An aspartate on one of the target's strands stood out at this site, an acidic residue among mostly nonpolar neighbours that two loops of the starting nanobody both reached. The target was the protein required for attachment to host cells from Rehaibacterium terrae. None of these binders was made or assayed, so every structure and outcome here is computed.

Target sequence: MKRTWILVANRTHARLFMGCEGDDAVAELDAFVNPGAAQMPCPRHAPGTVHPQTEARFARRFALMLDAVLDQGRVERRYDRLLLAAPTPFLDVLRDSLSTPVRRKLVGECDSDLITLTPPEIAARLCPRLKAIA

Starting nanobody: QVQLVESGGGLVQPGGRLRLSCAASGFTHLGGTMQWYRQSPGTERELVAAIRIFGGTTDYGDSVKGRFTISRDNAKTTVYLEMNSLKPEDTATYYCSAKTVFGQYWGRGTQVTVSS

Computed backbone of the complex, before any changes:
Amino acid sequence: MKRTWILVANRTHARLFMGCEGDDAVAELDAFVNPGAAQMPCPRHAPGTVHPQTEARFARRFALMLDAVLDQGRVERRYDRLLLAAPTPFLDVLRDSLSTPVRRKLVGECDSDLITLTPPEIAARLCPRLKAIA
Amino acid sequence: QVQLVESGGGLVQPGGRLRLSCAASGFTHLGGTMQWYRQSPGTERELVAAIRIFGGTTDYGDSVKGRFTISRDNAKTTVYLEMNSLKPEDTATYYCSAKTVFGQYWGRGTQVTVSS
Repeated sequence: MKRTWILVANRTHARLFMGCEGDDAVAELDAFVNPGAAQMPCPRHAPGTVHPQTEARFARRFALMLDAVLDQGRVERRYDRLLLAAPTPFLDVLRDSLSTPVRRKLVGECDSDLITLTPPEIAARLCPRLKAIA
Repeated sequence: QVQLVESGGGLVQPGGRLRLSCAASGFTHLGGTMQWYRQSPGTERELVAAIRIFGGTTDYGDSVKGRFTISRDNAKTTVYLEMNSLKPEDTATYYCSAKTVFGQYWGRGTQVTVSS
């Protein structure tokens, strides 16, 4: 039976799950906050505060930190398959930041911000995708 | 790497209040659950409060329920323990802890002393 890690993320937060392994259920393993999230004020209401290139830099750094977590899990043999769920454009940043060994575990993607969903809702959205890949 | 730094400990009178803070410094990895533990000399370390980083579900030890409140600021990676109606029995070293996918990490602790 293949173990699957599921990373649900956006540019400010991420949640890591394991599941979709026979049952349509997931268990939350970890959560992360982009350290730059406190310095990303609403652009419309805070003129001159955050340049778009600064936001891109924080997003890329967060994605690289998430890759480091996924790579440690890979080295420790904690998962066999990886699923990403994140909204574009952060999904593209995240995918492009994955090291080659981690990217080889990637079996699917979901272009949606699922960060606020409950574990049963995440399982309902994502576990059917993993069955379709098999 | 996880680095957890506690602050806000000190000496207070019975019935007083303190606010402890735990900051994850140089790190984005908070774990799925952040916790406060405490330990008095000659006793085992005991769970005081826990909070899930997402969803905000909280849990408390029986001896502090109703007097202590755990909370967090996601944007600043800080977890707080508001301690009200403090008693001499609350005297202990208070430790912040993070449960992560790779293990449980501990801060160095902050001393809280409740004395007349």

Numbering runs sequentially along each chain, not by an antibody scheme. The aspartate, target D30, accepted hydrogen bonds from binder H29, G31 and G32 in CDR1 and V101 in CDR3. Binder F54 in CDR2 lay against the target's sheet, and binder F102 in CDR3 reached a helix. Each mutant was built on and compared with the best design so far, called the working design.

## Mutant 1: F27R

F27R in CDR1 was predicted to be tolerated, ranking about level with the start. Neither side chain held a steady contact with the target, which probably explains the indifference. The mutation was not kept.

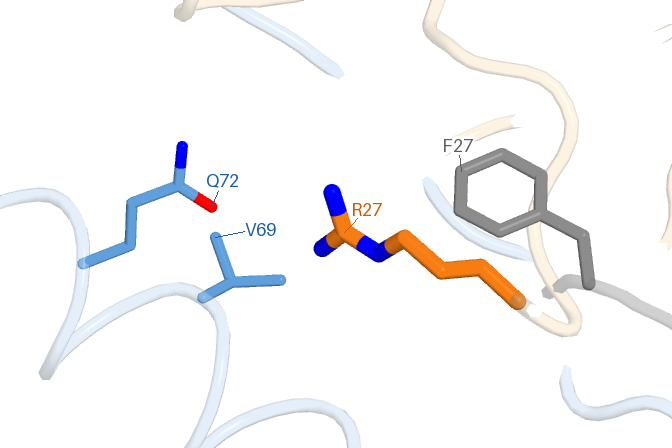
F27R near target V69 and Q72, with the old side chain gray, the new one orange and target residues blue. The close-ups each come from a single predicted structure, whose polar contacts are dashed; the text follows the consensus of the predictions, so the two can differ.

## Mutant 2: L30N and I53H

With L30N and I53H, the nanobody was predicted to bind far worse. Binder L30 had rested on target V33 and binder I53 on target A31, and the mutant found no reliable pose. Polar replacements may have suited these nonpolar partners poorly, but their effects could not be separated.

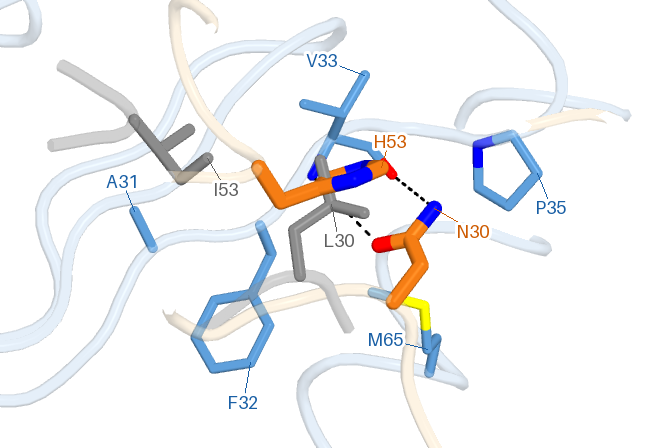
L30N and I53H beside target A31, F32 and V33.

## Mutant 3: F54N, T100D and F102T

F54N, T100D and F102T together ranked far worse, with no dependable placement on the target. The mutations removed the binder rings lying on target H13, R15, A31 and I115 and on target W5 and the helix. They also put an acid near target D30. Any of these changes might have been responsible.

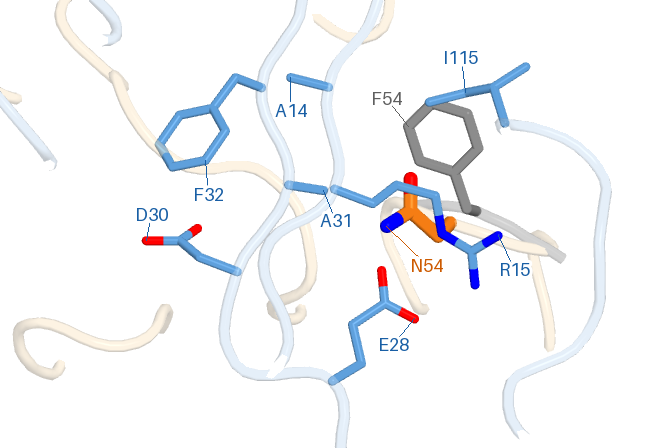
F54N laid onto the earlier pose, near target R15, A31 and I115.

## Mutant 4: F27R, T28F and F102W

The mutant combining F27R, T28F and F102W was expected to be a much stronger binder and became the working design. Binder T28 had touched only target P35. The phenylalanine spread over target F32, P35, F62, M65, L66 and V69, a hydrophobic patch between strand and helix, and its backbone hydrogen-bonded to that of target V33.

Binder W102 kept the old ring's contacts with target W5, V69, Q72, G73 and R78 and added E76, while binder R27 only grazed the surface. The aromatic residues were the likelier contributors, though this mutant could not divide the credit.

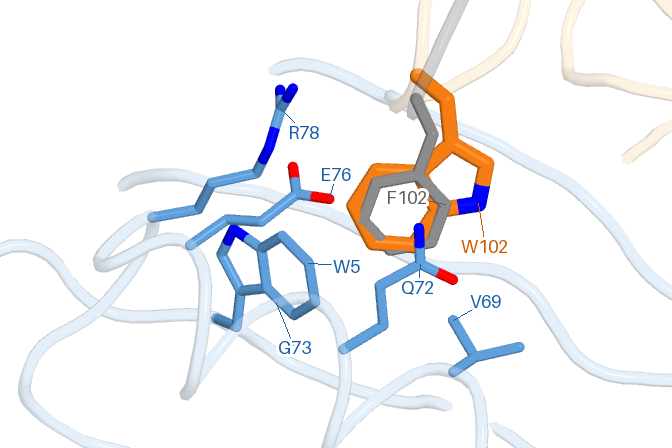
F102W among target W5, V69, Q72, G73, E76 and R78.

## Mutant 5: F28R, R52K and F54P

F28R, R52K and F54P were predicted to be severely damaging as a set, and no convincing complex emerged. A charge replaced the ring in the hydrophobic patch, and proline replaced the ring on the sheet. Binder R52, which had formed a salt bridge with target E28, changed too, so no single cause could be assigned.

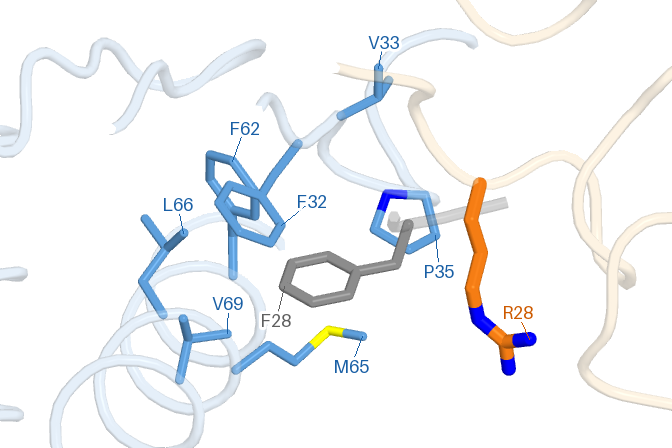
F28R laid onto the earlier pose, facing target F32, F62, M65 and L66.

## Mutant 6: T100Y

T100Y in CDR3 ranked far worse. The threonine had only brushed target L29 and D30, yet the tyrosine mutant had no reliable pose. So slight a contact did not explain the loss, although a bulky ring may have crowded the interface or disturbed the loop.

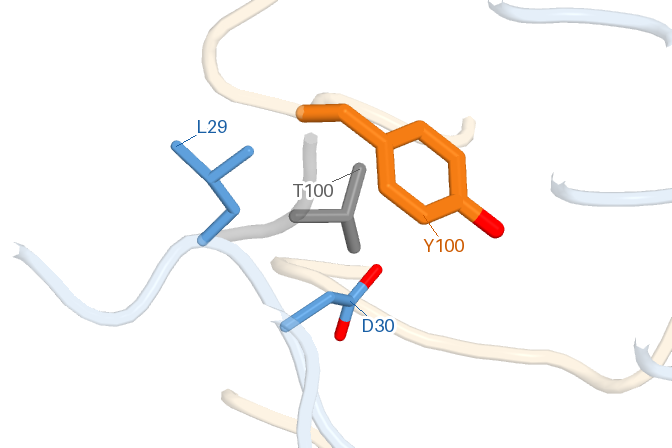
T100Y next to target L29 and D30.

## Mutant 7: F54Q, T100Y and W102I

Combining F54Q, T100Y and W102I gave a mutant predicted to bind far more weakly, again without a settled pose. It gave up aromatic contacts on both sheet and helix. Since T100Y had been so costly alone, little could be learned about the other mutations.

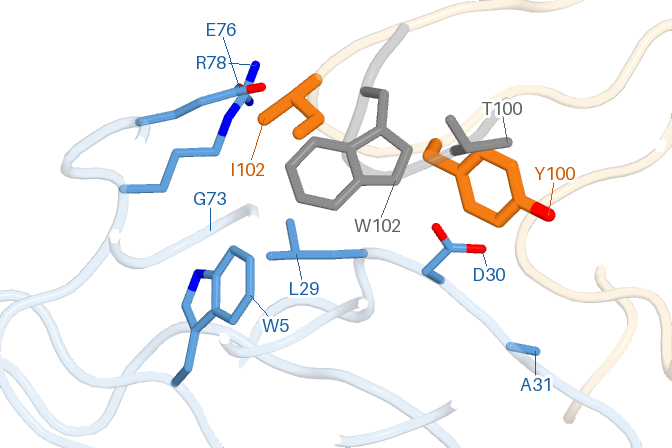
W102I and T100Y laid onto the earlier pose, near target W5, L29, D30 and R78.

## Mutant 8: L30F, G31I and F54S

The L30F, G31I and F54S mutant was expected to be a far weaker binder and could not be placed with confidence. Binder L30 and G31 had paired backbone to backbone with target A31, and G31 had also bonded to target D30. Added bulk may have broken this close approach, but the loss of binder F54 clouded that reading.

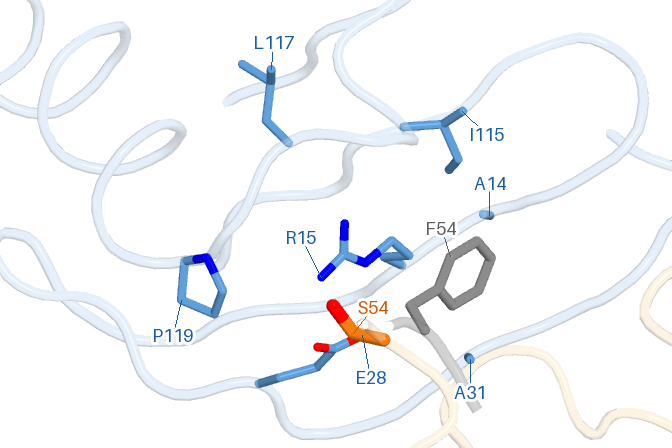
F54S laid onto the earlier pose, near target R15, A31 and I115.

## Mutant 9: W102F

Reverting with W102F was predicted to make the nanobody bind worse, so tryptophan stayed. Phenylalanine touched the same target residues, but the pose shifted. Despite small gains elsewhere in CDR1, binder F28 lost target F32 and L66 and its hydrogen bond to target V33. The larger ring may therefore have helped to seat a different loop.

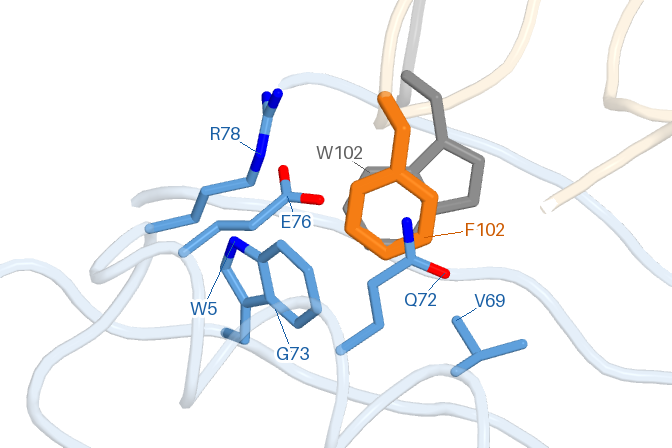
W102F among target W5, V69, Q72, G73, E76 and R78.

## Mutant 10: L30V

L30V was predicted to be advantageous and entered the working design. In the current pose, the leucine had offered only a backbone hydrogen bond to target A31. Valine kept that bond and also nestled against target A31 and V33, perhaps because its short, branched side chain suits strand pairing. The design improved even though binder R52 lost its salt bridge to target E28.

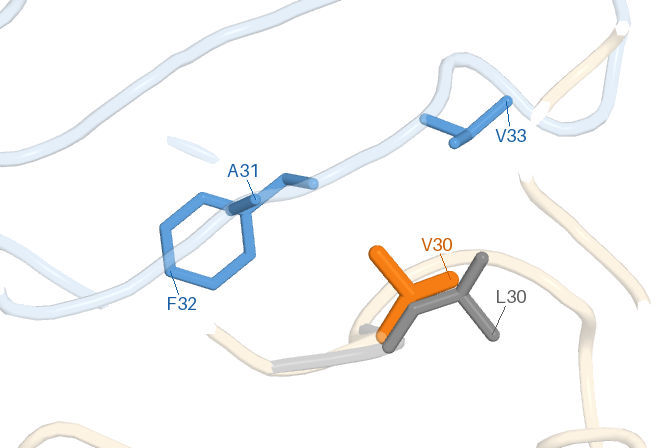
L30V beside target A31, F32 and V33.

## Mutant 11: F28D

F28D ranked far worse. Aspartate retained the backbone bond to target V33 and the contact with target P35 but lost the rest of the hydrophobic patch. Binder G31 also lost its bond to target D30. A short, charged side chain was probably a poor substitute for a ring on so greasy a surface.

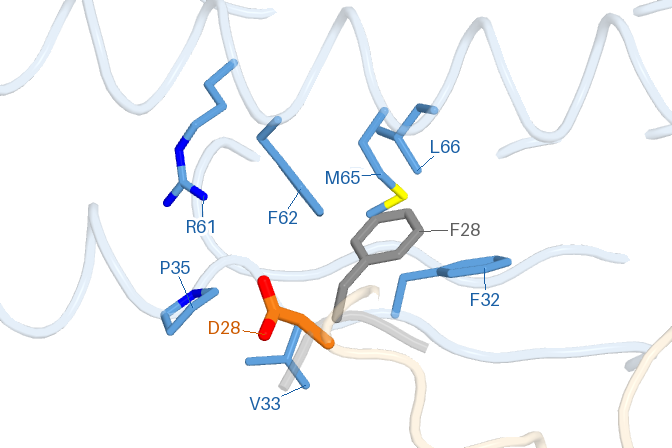
F28D facing target F32, P35, F62, M65 and L66.

## Mutant 12: V30A

Trimming the side chain with V30A was predicted to make the nanobody bind much more weakly. Alanine still bonded to and touched target A31 but fell short of target V33, and framework residue A75 lost a hydrogen bond to target H13. With leucine apparently fitting less well and alanine too small, valine seemed the best match.

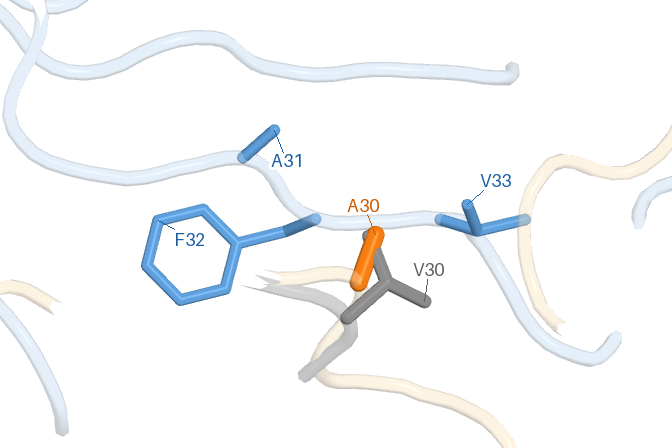
V30A beside target A31, F32 and V33.

## Mutant 13: F54P

On its own, F54P was predicted to be highly damaging, leaving no credible pose. The phenylalanine had covered target H13, R15, A31 and I115. Proline offers no such flat face and also constrains the backbone, so either lost contact or a distorted CDR2 could have been the cause.

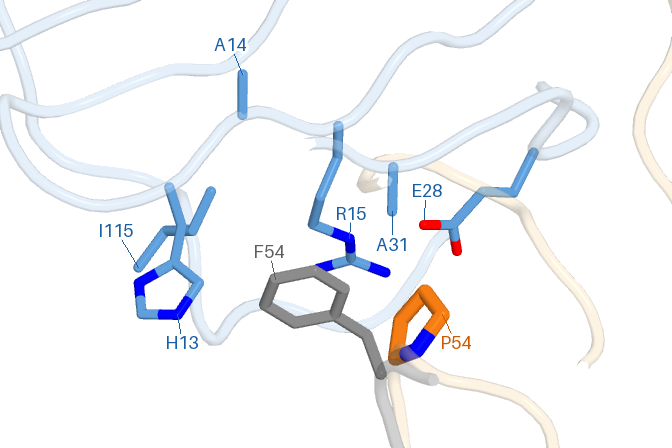
F54P laid onto the earlier pose, near target H13, R15, A31 and I115.

## Mutant 14: T100D

T100D was expected to give a much weaker binder, and no reliable pose was found. Where threonine had skimmed target L29 and D30, aspartate may have been repelled by the target's acid. Because tyrosine had also fared badly, the threonine might instead have been needed to shape CDR3.

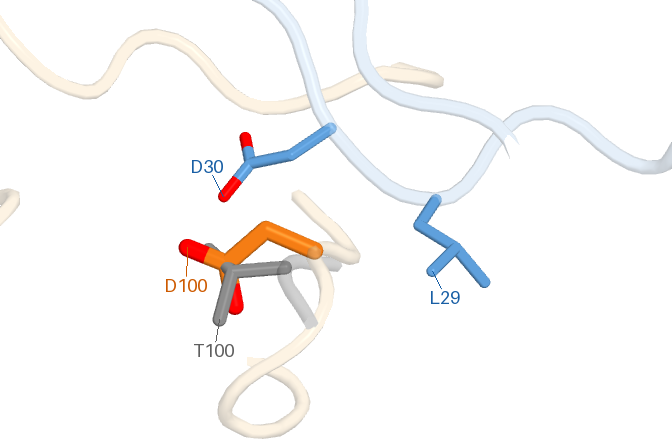
T100D next to target L29 and D30.

## Mutant 15: G32D

G32D in CDR1 ranked far worse and could not be positioned reliably. The glycine had made only glancing contact with target L29, D30 and A31. The new carboxylate would have sat near target E28 and D30, making charge repulsion a plausible reason.

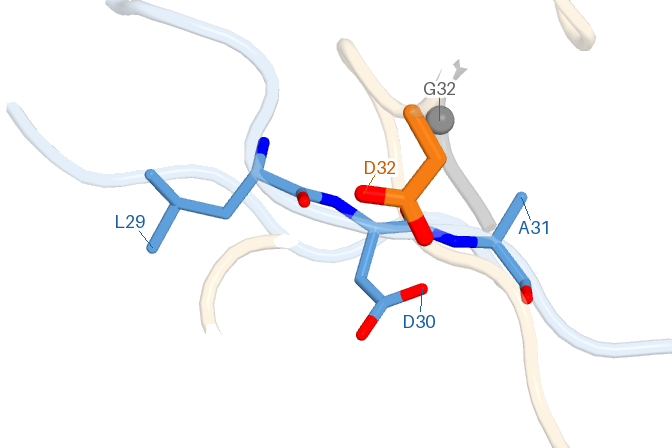
G32D laid onto the earlier pose, beside target L29, D30 and A31.

## Mutant 16: G32F and I53T

G32F with I53T was predicted to bind more tightly, and both joined the working design. The new ring lay along target E28, L29 and D30, suggesting that aspartate had suffered for its charge more than its size. Binder T53 touched target A31, where the isoleucine no longer had a steady contact. Binder G31 lost its bond to target D30, and binder W102 lost target V69. Neither mutation was tried alone, so the gain belonged to the pair.

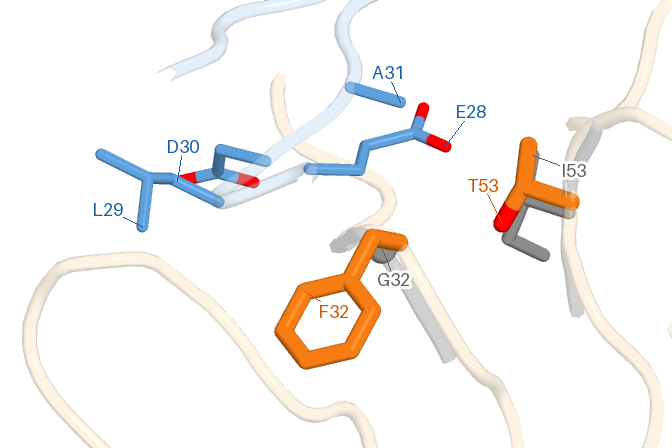
G32F and I53T along target E28, L29, D30 and A31.

## Mutant 17: F28P

F28P was predicted to bind far worse and was discarded. Proline kept the backbone bond to target V33 and touched target P35 and M65, but missed target F32, F62, L66 and V69. Binder A75 again lost its bond to target H13. Like aspartate, it appeared too short to fill the patch.

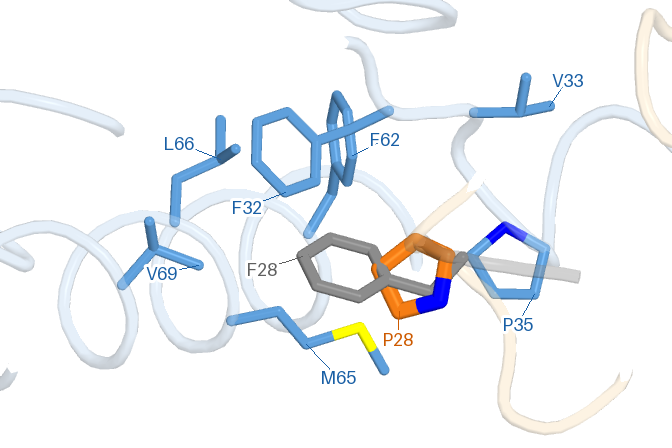
F28P facing target F32, P35, F62, M65, L66 and V69.

## The final design and what the target favored

The best design was mutant 16, carrying F27R, T28F, L30V, G32F, I53T and F102W. It was predicted to bind far better than the start, with a confidently modelled interface.

Final sequence: QVQLVESGGGLVQPGGRLRLSCAASGRFHVGFTMQWYRQSPGTERELVAAIRTFGGTTDYGDSVKGRFTISRDNAKTTVYLEMNSLKPEDTATYYCSAKTVWGQYWGRGTQVTVSS

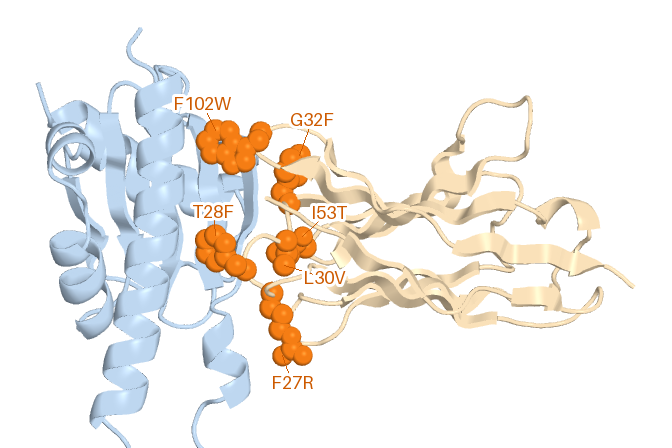
The final complex, with the target pale blue, the binder pale orange and side chains that differ from the start as orange spheres.

The predictions favored a CDR1 that paired its backbone with target A31 and V33, flanked by aromatic anchors. Binder position 28 needed a large hydrophobic ring for the patch around target F32, F62 and L66, and position 102 preferred tryptophan against target W5 and the helix. Phenylalanine at binder position 54 covered target H13, R15 and I115, and every mutant lacking it ranked far worse.

Between the anchors, the predictions favored valine at binder position 30, threonine at 100, and F32 together with T53. Binder H29 and V101 kept their hydrogen bonds to target D30 in the final design, though neither was varied. The changes to avoid were smaller side chains at the anchors, alanine at 30, a bulky ring at 100, and acids at 32 or 100, next to the target's own aspartate.